The binder covers a patch of the ribosome maturation factor RimM from Leuconostoc mesenteroides where β-strands expose methionine, valine, isoleucine, leucine and proline. Loops border this hydrophobic surface, offering backbone groups, acidic side chains and a few more nonpolar residues.

Target sequence: MTNTENYFKVGTIVNTHGIRGEVKIMAITDFAQDRFKKGADLFIDTKQGRIPVKVQSSRLHKNMWLVLFVGVTNINEIEKYKGDDVYIEGTARPELEDDQYYYDEIIDSTVVDLDGNKIGVVKEIMETGANDVWIVQRDGQSDALIPMIDDVVKSVDVDAKLITIDALEGLLD

The starting design, an 87-residue minibinder: MEREYDVFAQATLGGKKAVIWLENIEEDEFDFSIYILEEKGTREILFSIKAESPEEAFEKGVEKLKEKYPDFKFNKNSNIIFFEKKQ

In silico complex, binder last:
């Protein structure tokens, strides 16, 4: 294993919730559902150091994540963590299916057509009830909106930050 | 199994980037959806459209958007993709 040890902030504990000892976390990650799933290993950044915790359960409530940690049975055990940031270790990121990607794997990627001509750079992702759409900033032109479908997206090289698309008629006008 | 869309198009609503998806759900019925990029996600507007073709359904959906949303901007020369049906 050659990864350097890194921690990424995923949210902040803003309050407690209920008598069971749930914490209310304001998430700052696009992958909050995966980050706070049952069994996830997280770290609370306290004045005494980073405290490892494991998610027992979580649920989304009014745009906040309610998270219960393994071993917590009452509010008194976790009230001291109010205001503390929550992190993941870099190697804790779950593996995705071959055709699924994390936000940070797609943002800033260079987009080329099938001939290798540069189209632009991904600056934003629209999440839809259909397939996602990548917003690609182009030099001297309006943004391109690229639907994440097999007819259009032909390859994604996350290590090279390179995306190859078939520039179908109508797509880039 | 990937969903089969008939149309993907680009538009704006209220100055915000938007995309349109059209999907045939029954022989003469289509779901016309527009998704608008908001600061914290997307907003969806959905119409059921009765039509005999994707072209007709798309035109009807665009007309409904123009009638309901004065801030809707769409040019038929905008980026539009009509997908061929898979067998």
């Amino acid at each position: 294993m050659t990864n350097t040890e890194n921690y990424f902030k995923v949210g902040t504990i803003v309050n407690t919730h209920g008598i069971r000892g749930e914490v209310k976390i304001m998430a700052i990650t696009d992958f909050a559902q995966d980050r706070f799933k049952k069994g996830a290993d997280l770290f609370i950044d306290t004045k005494q150091g980073r405290i490892p915790v494991k998610v027992q359960s979580s649920r989304l409530h009014k745009n906040m994540w309610l998270v219960l940690f393994v071993g917590v049975t009452n509010i008194n055990e976790i009230e001291k963590y109010k205001g503390d940031d929550v992190y993941i270790e870099g190697t804790a990121r779950p593996e995705l299916e071959d055709d699924q990607y994390y936000y940070d794997e797609i943002i800033d990627s260079t987009v080329v057509d099938l001939d290798g001509n540069k189209i632009g750079v991904v600056k934003e992702i629209m999440e839809t009830g259909a397939n996602d759409v990548w917003i690609v900033q182009r030099d001297g032109q309006s943004d391109a909106l690229i639907p994440m479908i097999d007819d259009v997206v032909k390859s994604v090289d996350v290590d090279a930050k390179l995306i190859t698309i078939d520039a179908l008629e109508g797509l880039l006008d | 199994m990937e969903r089969e869309y008939d149309v993907f198009a680009q538009a704006t609503l209220g100055g915000k980037k938007a995309v349109i998806w059209l999907e045939n759900i029954e022989e003469d019925e289509f779901d016309f959806s527009i998704y608008i990029l908001e600061e914290k996600g997307t907003r969806e507007i959905l119409f059921s459209i009765k039509a005999e073709s994707p072209e007709e359904a798309f035109e009807k959906g665009v007309e409904k958007l123009k009638e309901k949303y004065p801030d809707f901007k769409f040019n038929k020369n905008s980026n539009i993709i009509f997908f061929e049906k898979k067998q």

Every structure and effect described here is predicted, and none rests on a binding measurement.

At the start, the binder's strands lay Phe8, Val19, Trp21 and Leu37 across a surface that includes target Met126, Val133, Leu145 and Pro147. Binder Tyr35 and Thr42 meet the target loop running from Glu127 to Asp132, while binder Ile81 rests against target Leu168 and Leu171.

The first trial, E4L+I36V+N79P, is predicted to bind better and becomes the working design. In a binder loop, Asn79 lay against target Asp173, whereas proline meets Leu168, Gly170 and Leu171 as the binder shifts. A compact nonpolar ring plausibly suits those leucines, and neither Leu4 nor Val36 of the binder holds a contact, but the replacements arrive together and none can take sole credit.

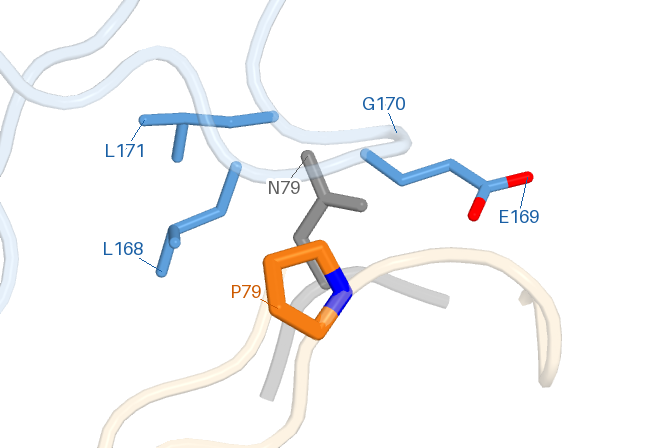
N79P beside target Leu168 to Leu171, with the old binder laid onto the new pose, the old side chain gray, the new one orange and target residues blue. These views use one predicted model apiece and draw its polar contacts as dashes; the text goes by what most predictions agree on, which may be fewer bonds.

With V7A, in the binder's first strand, predicted binding is improved, and the replacement is kept. Neither valine nor alanine engages the target here. Elsewhere, binder Val19 gains contact with target Met126 and binder Leu37 with target Leu145, although binder Gln10 loses a hydrogen bond. The smaller side chain may act indirectly, by letting the sheet settle differently.

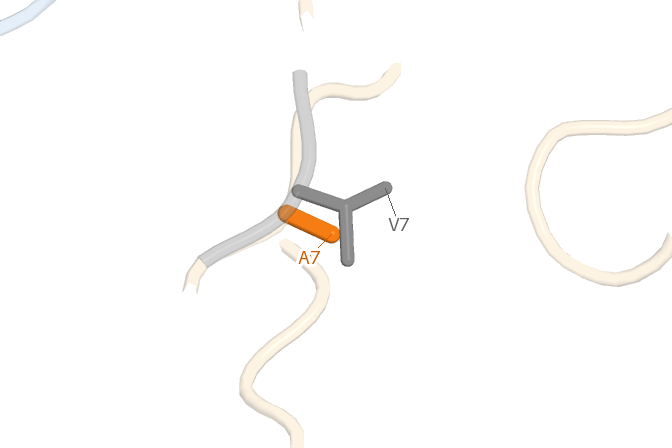
V7A, with no target residue near enough to draw.

T42K, in the fourth strand, is predicted to bind far worse and is set aside. Lysine keeps threonine's contact with target Met126 and adds a hydrogen bond to the Glu127 backbone, so the local contacts do not explain the drop. The cost may lie elsewhere, since binder Val19, Leu37 and Ile81 lose their respective contacts with target Met126, Leu145 and Leu168.

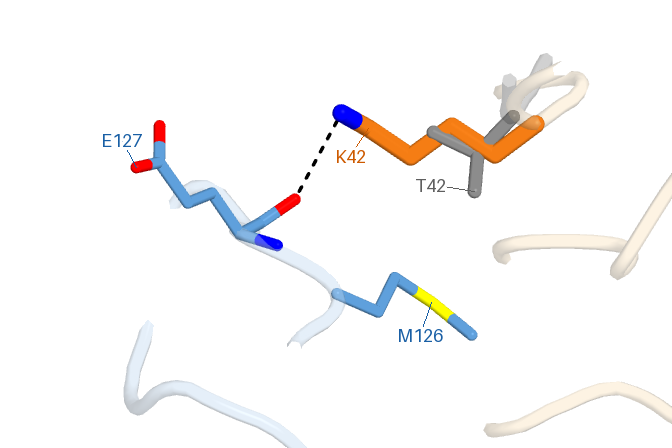
T42K beside target Met126 and Glu127.

I25L leaves predicted binding essentially unchanged and is not adopted. This second-strand position makes no lasting contact with either isomer, and binder Leu37 slips off target Leu145 without evident cost.

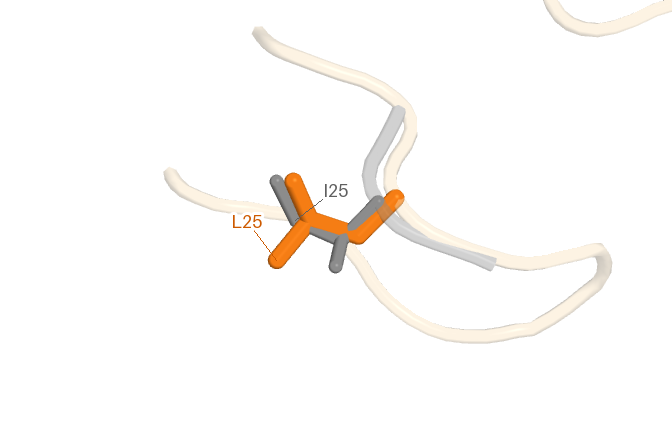
I25L, with no target residue in drawing range.

For P79F, predicted binding is reduced, so proline stays. Its ring sat against target Gly170 and Leu171, whereas phenylalanine finds no stable partner and the binder moves. Extra hydrophobic bulk is apparently of little use here, perhaps because it fits poorly or because the loop loses proline's backbone restraint.

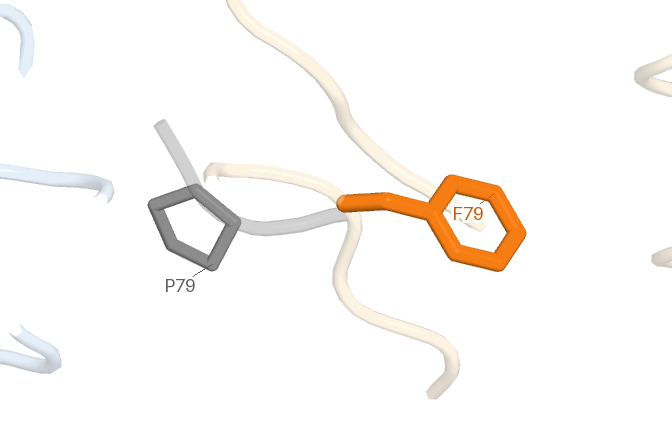
P79F, with the old binder laid onto the new pose and no target residue close enough to show.

The combination N24Q+I25L+T42K+K76E is predicted to bind slightly better and becomes the working design. Of these binder residues only Lys42 touches the target, again lying against Met126 and hydrogen bonding to the Glu127 backbone. The replacement that was so costly alone now comes without the loss of hydrophobic contacts elsewhere. Its effect seems to depend on context, though the contacts do not reveal how its companions help.

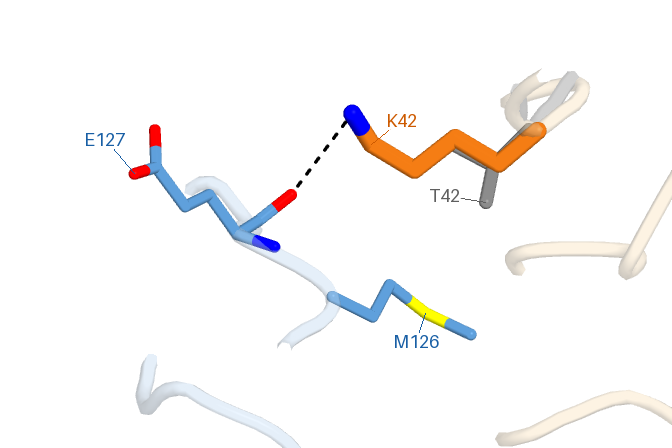
T42K with target Met126 and Glu127.

M1P makes no appreciable difference to predicted binding, and methionine is retained. The binder's N-terminal residue has no persistent contact with the target in either form.

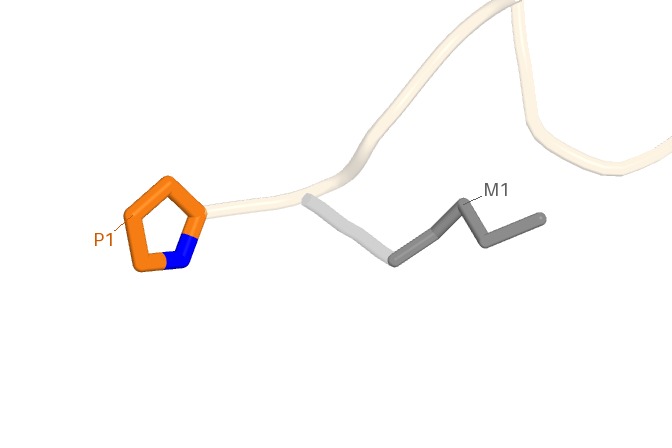
M1P, with the old binder superposed on the new pose and no target residue near enough to draw.

After Q10V+E23L+P79E, predicted binding is about the same, and the working design stands. Binder Gln10 gives up its hydrogen bond to the target Leu171 backbone, leaving a valine that only grazes the surface. Binder Leu23 keeps the contact with target Ala130 and adds Asn63. Binder Glu79 trades proline's contacts for target Leu168 and a main-chain hydrogen bond with Glu169. Gains and losses may cancel, and proline is evidently not the only residue tolerated at 79.

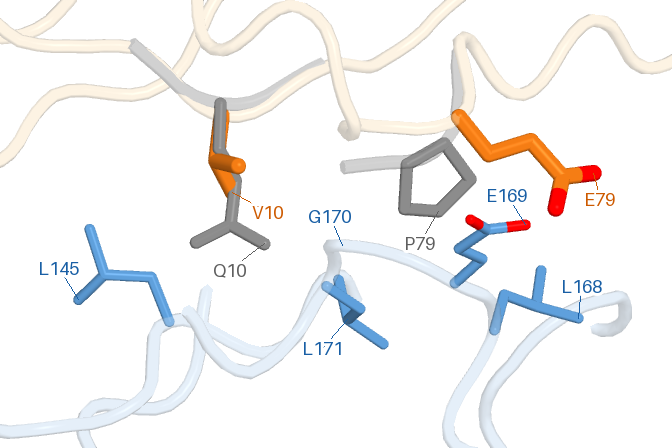
P79E and Q10V near target Leu145 and Leu168 to Leu171, with the old binder laid onto the new pose.

Q10W+Y35G+P79Y is predicted to bind far worse and is discarded. The binder can no longer be placed reliably, so only the old contacts can be read. Binder Tyr35 lay on target Met126 and Thr128 and hydrogen bonded to the Gly129 backbone, and glycine has no side chain to do that work. Large rings at binder positions 10 and 79, both formerly touching target Leu171, might also crowd that edge.

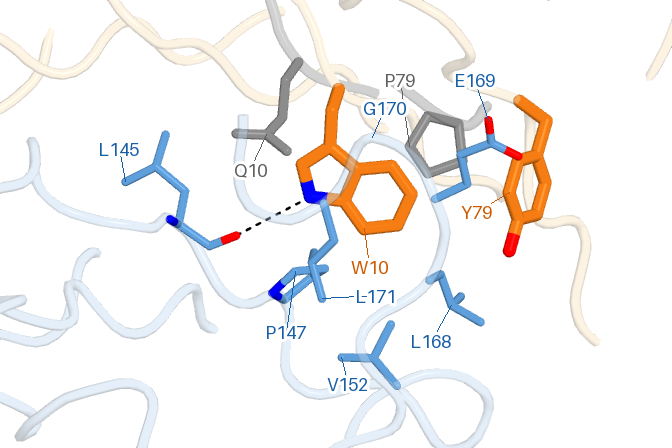
Q10W and P79Y with target Leu145, Pro147, Val152 and Leu168 to Leu171.

Predicted binding is greatly reduced by L4N+F8L+W21F+K42V, which is also dropped, and again the new arrangement is too uncertain to interpret. Binder Leu4 held no contact, but Phe8 sat on target Pro147, and binder Trp21 spanned target Thr128, Ala130, Asn131, Val133, Pro147 and Ile149. Shrinking both aromatics while replacing binder Lys42 probably strips too much from the interface.

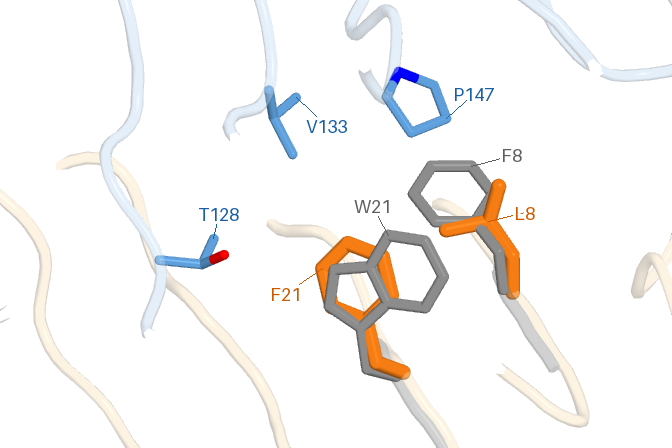
W21F and F8L near target Thr128, Val133 and Pro147, with the old binder laid onto the new pose.

With I34L, in the third strand, the design is predicted to bind slightly better, and the leucine is carried forward. Neither side chain maintains contact with the target, so the interface offers no direct explanation. A small adjustment within the binder next to its Tyr35 is one possibility.

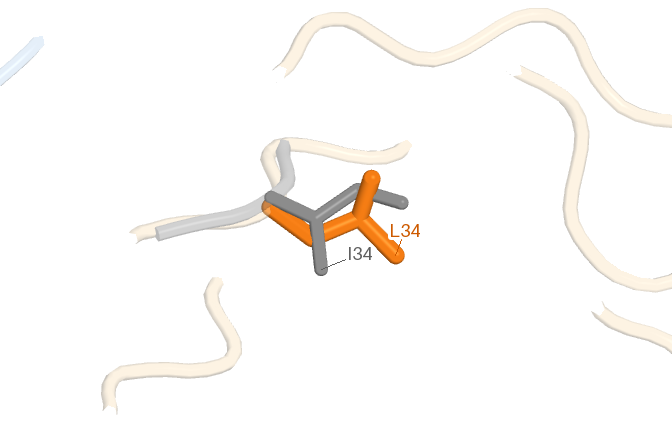
I34L, with no target residue close enough to appear.

D28G+D31E+S78A leaves predicted binding about where it was and is not kept. Binder Asp31 had no partner, while the longer glutamate hydrogen bonds to target His17 and forms a salt bridge with Arg59, but also approaches the like-charged Glu22. Binder position 28 stays clear of the target, and 78 still only brushes it. Repulsion and the cost of shedding water may offset the new polar contacts, which also include salt bridges from binder Glu23.

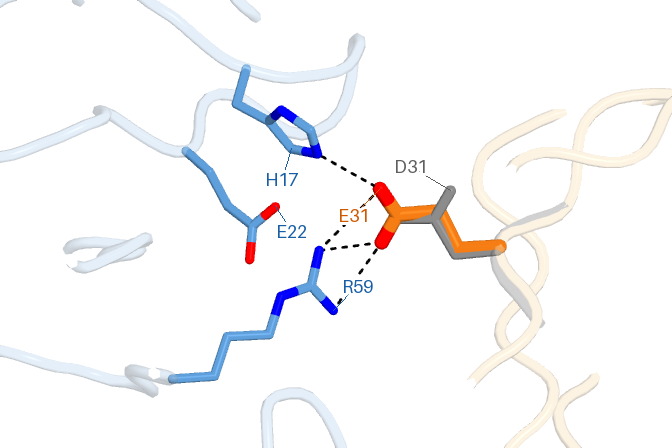
D31E among target His17, Glu22 and Arg59, with the old binder superposed on the new pose.

When D28G is tried alone, predicted binding is again effectively unchanged, and aspartate remains. This binder loop position has no regular partner on the target, with or without its charge.

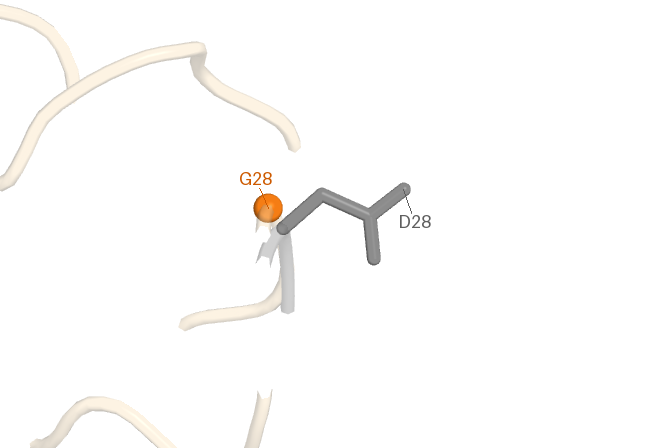
D28G, with no target residue within drawing distance.

F8Y+W21L+L37W is predicted to bind much worse, leaving the working design as it is. Binder Tyr8 adds target Ile149 to its contacts and binder Trp37 adds target Val133. Leucine at 21, however, keeps only target Thr128 from tryptophan's broad footprint and loses the hydrogen bond to the Asn131 backbone. Larger neighbours seem unable to make up for the indole, though they may carry costs of their own.

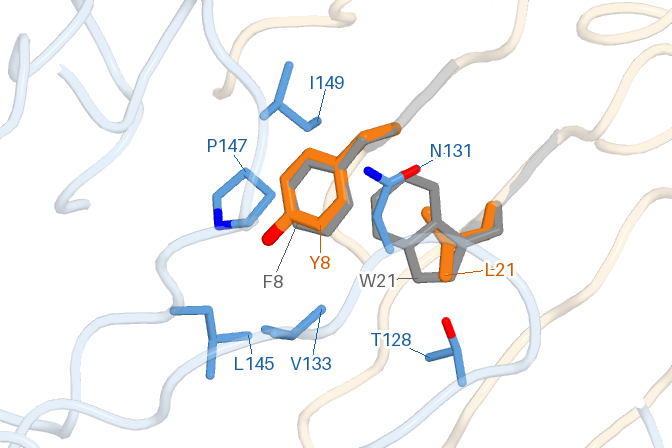
W21L and F8Y near target Thr128, Asn131, Val133, Pro147 and Ile149, with the old binder laid onto the new pose.

With W21F+Y35F+N77Y, predicted binding is reduced, and none of the replacements is kept. Binder Phe21 still meets target Thr128, Asn131 and Val133, but no longer reaches Ala130, Pro147 or Ile149. Binder Phe35 stays on target Met126 and Thr128, and binder position 77 remains marginal. Without the indole NH and tyrosine hydroxyl, the hydrogen bonds to the target backbone at Asn131 and Gly129 are gone, which suggests that aromatic character alone is insufficient.

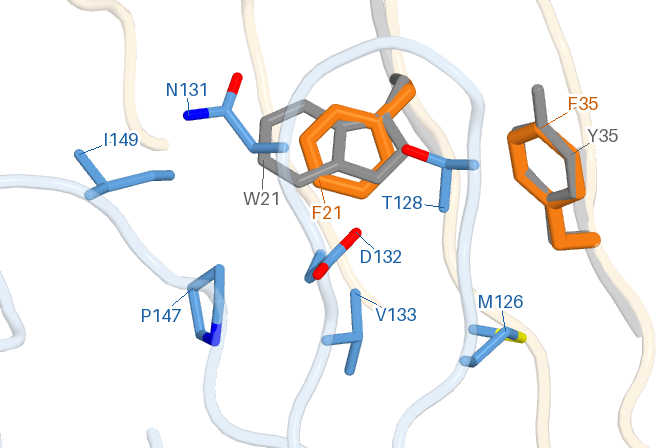
W21F and Y35F with target residues including Met126, Thr128, Asn131, Val133 and Pro147.

The trial of W21Q+Y35H+K42Y gives a design that is predicted to bind worse, and it is not adopted. Binder Gln21 hydrogen bonds to target Thr128 and the Asn131 backbone, but loses Val133, Pro147 and Ile149. Binder His35 keeps tyrosine's packing without the bond to target Gly129, while binder Tyr42 reproduces lysine's contacts. Preserving polar contacts at 21 therefore seems inadequate when the hydrophobic ones go, although that position is not isolated here.

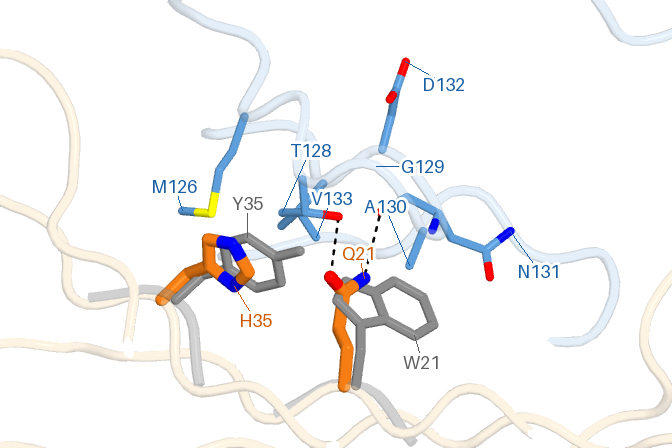
W21Q and Y35H beside target Met126 and Thr128 to Val133.

The best design overall is the one reached with I34L. It carries E4L+V7A+N24Q+I25L+I34L+I36V+T42K+K76E+N79P and is predicted to bind far better than the start, with a confidently modelled interface.

Final sequence: MERLYDAFAQATLGGKKAVIWLEQLEEDEFDFSLYVLEEKGKREILFSIKAESPEEAFEKGVEKLKEKYPDFKFNENSPIIFFEKKQ

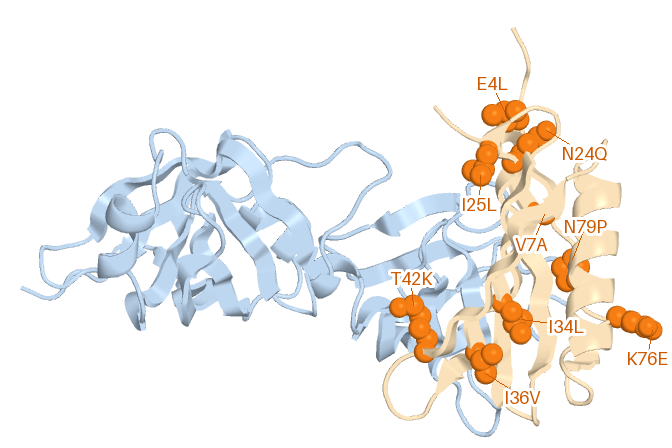
The whole final complex, with the target pale blue, the binder pale orange and the side chains that differ from the start as orange spheres.

The predictions favor a binder that covers RimM's hydrophobic strands and hydrogen bonds to the backbone of the bordering loops. Binder Trp21 does both, reaching from target Asn131 across Val133 to Pro147 and Ile149, as does binder Tyr35 at target Met126 and Gly129. Every trial replacing either has reduced predicted binding, though always with other replacements present. Nonpolar Phe8, Val19, Leu37, Ile81 and Phe83 complete the binder's cover. At the rim, binder Lys17 hydrogen bonds to target Ser142 and Asp143, and binder Lys86 pairs with target Asp99 and Asp150, although neither lysine is tested by replacement.

Beside target Gly170 and Leu171, the predictions favor proline at binder position 79 over an aromatic ring, with glutamate tolerated in one combination. They also favor Ala7 and, slightly, Leu34, which appear to act from within the binder, while lysine at 42 is acceptable only in some contexts. The things to avoid are shrinking the central aromatics, removing their hydrogen bond donors and counting on extra peripheral salt bridges to improve predicted binding.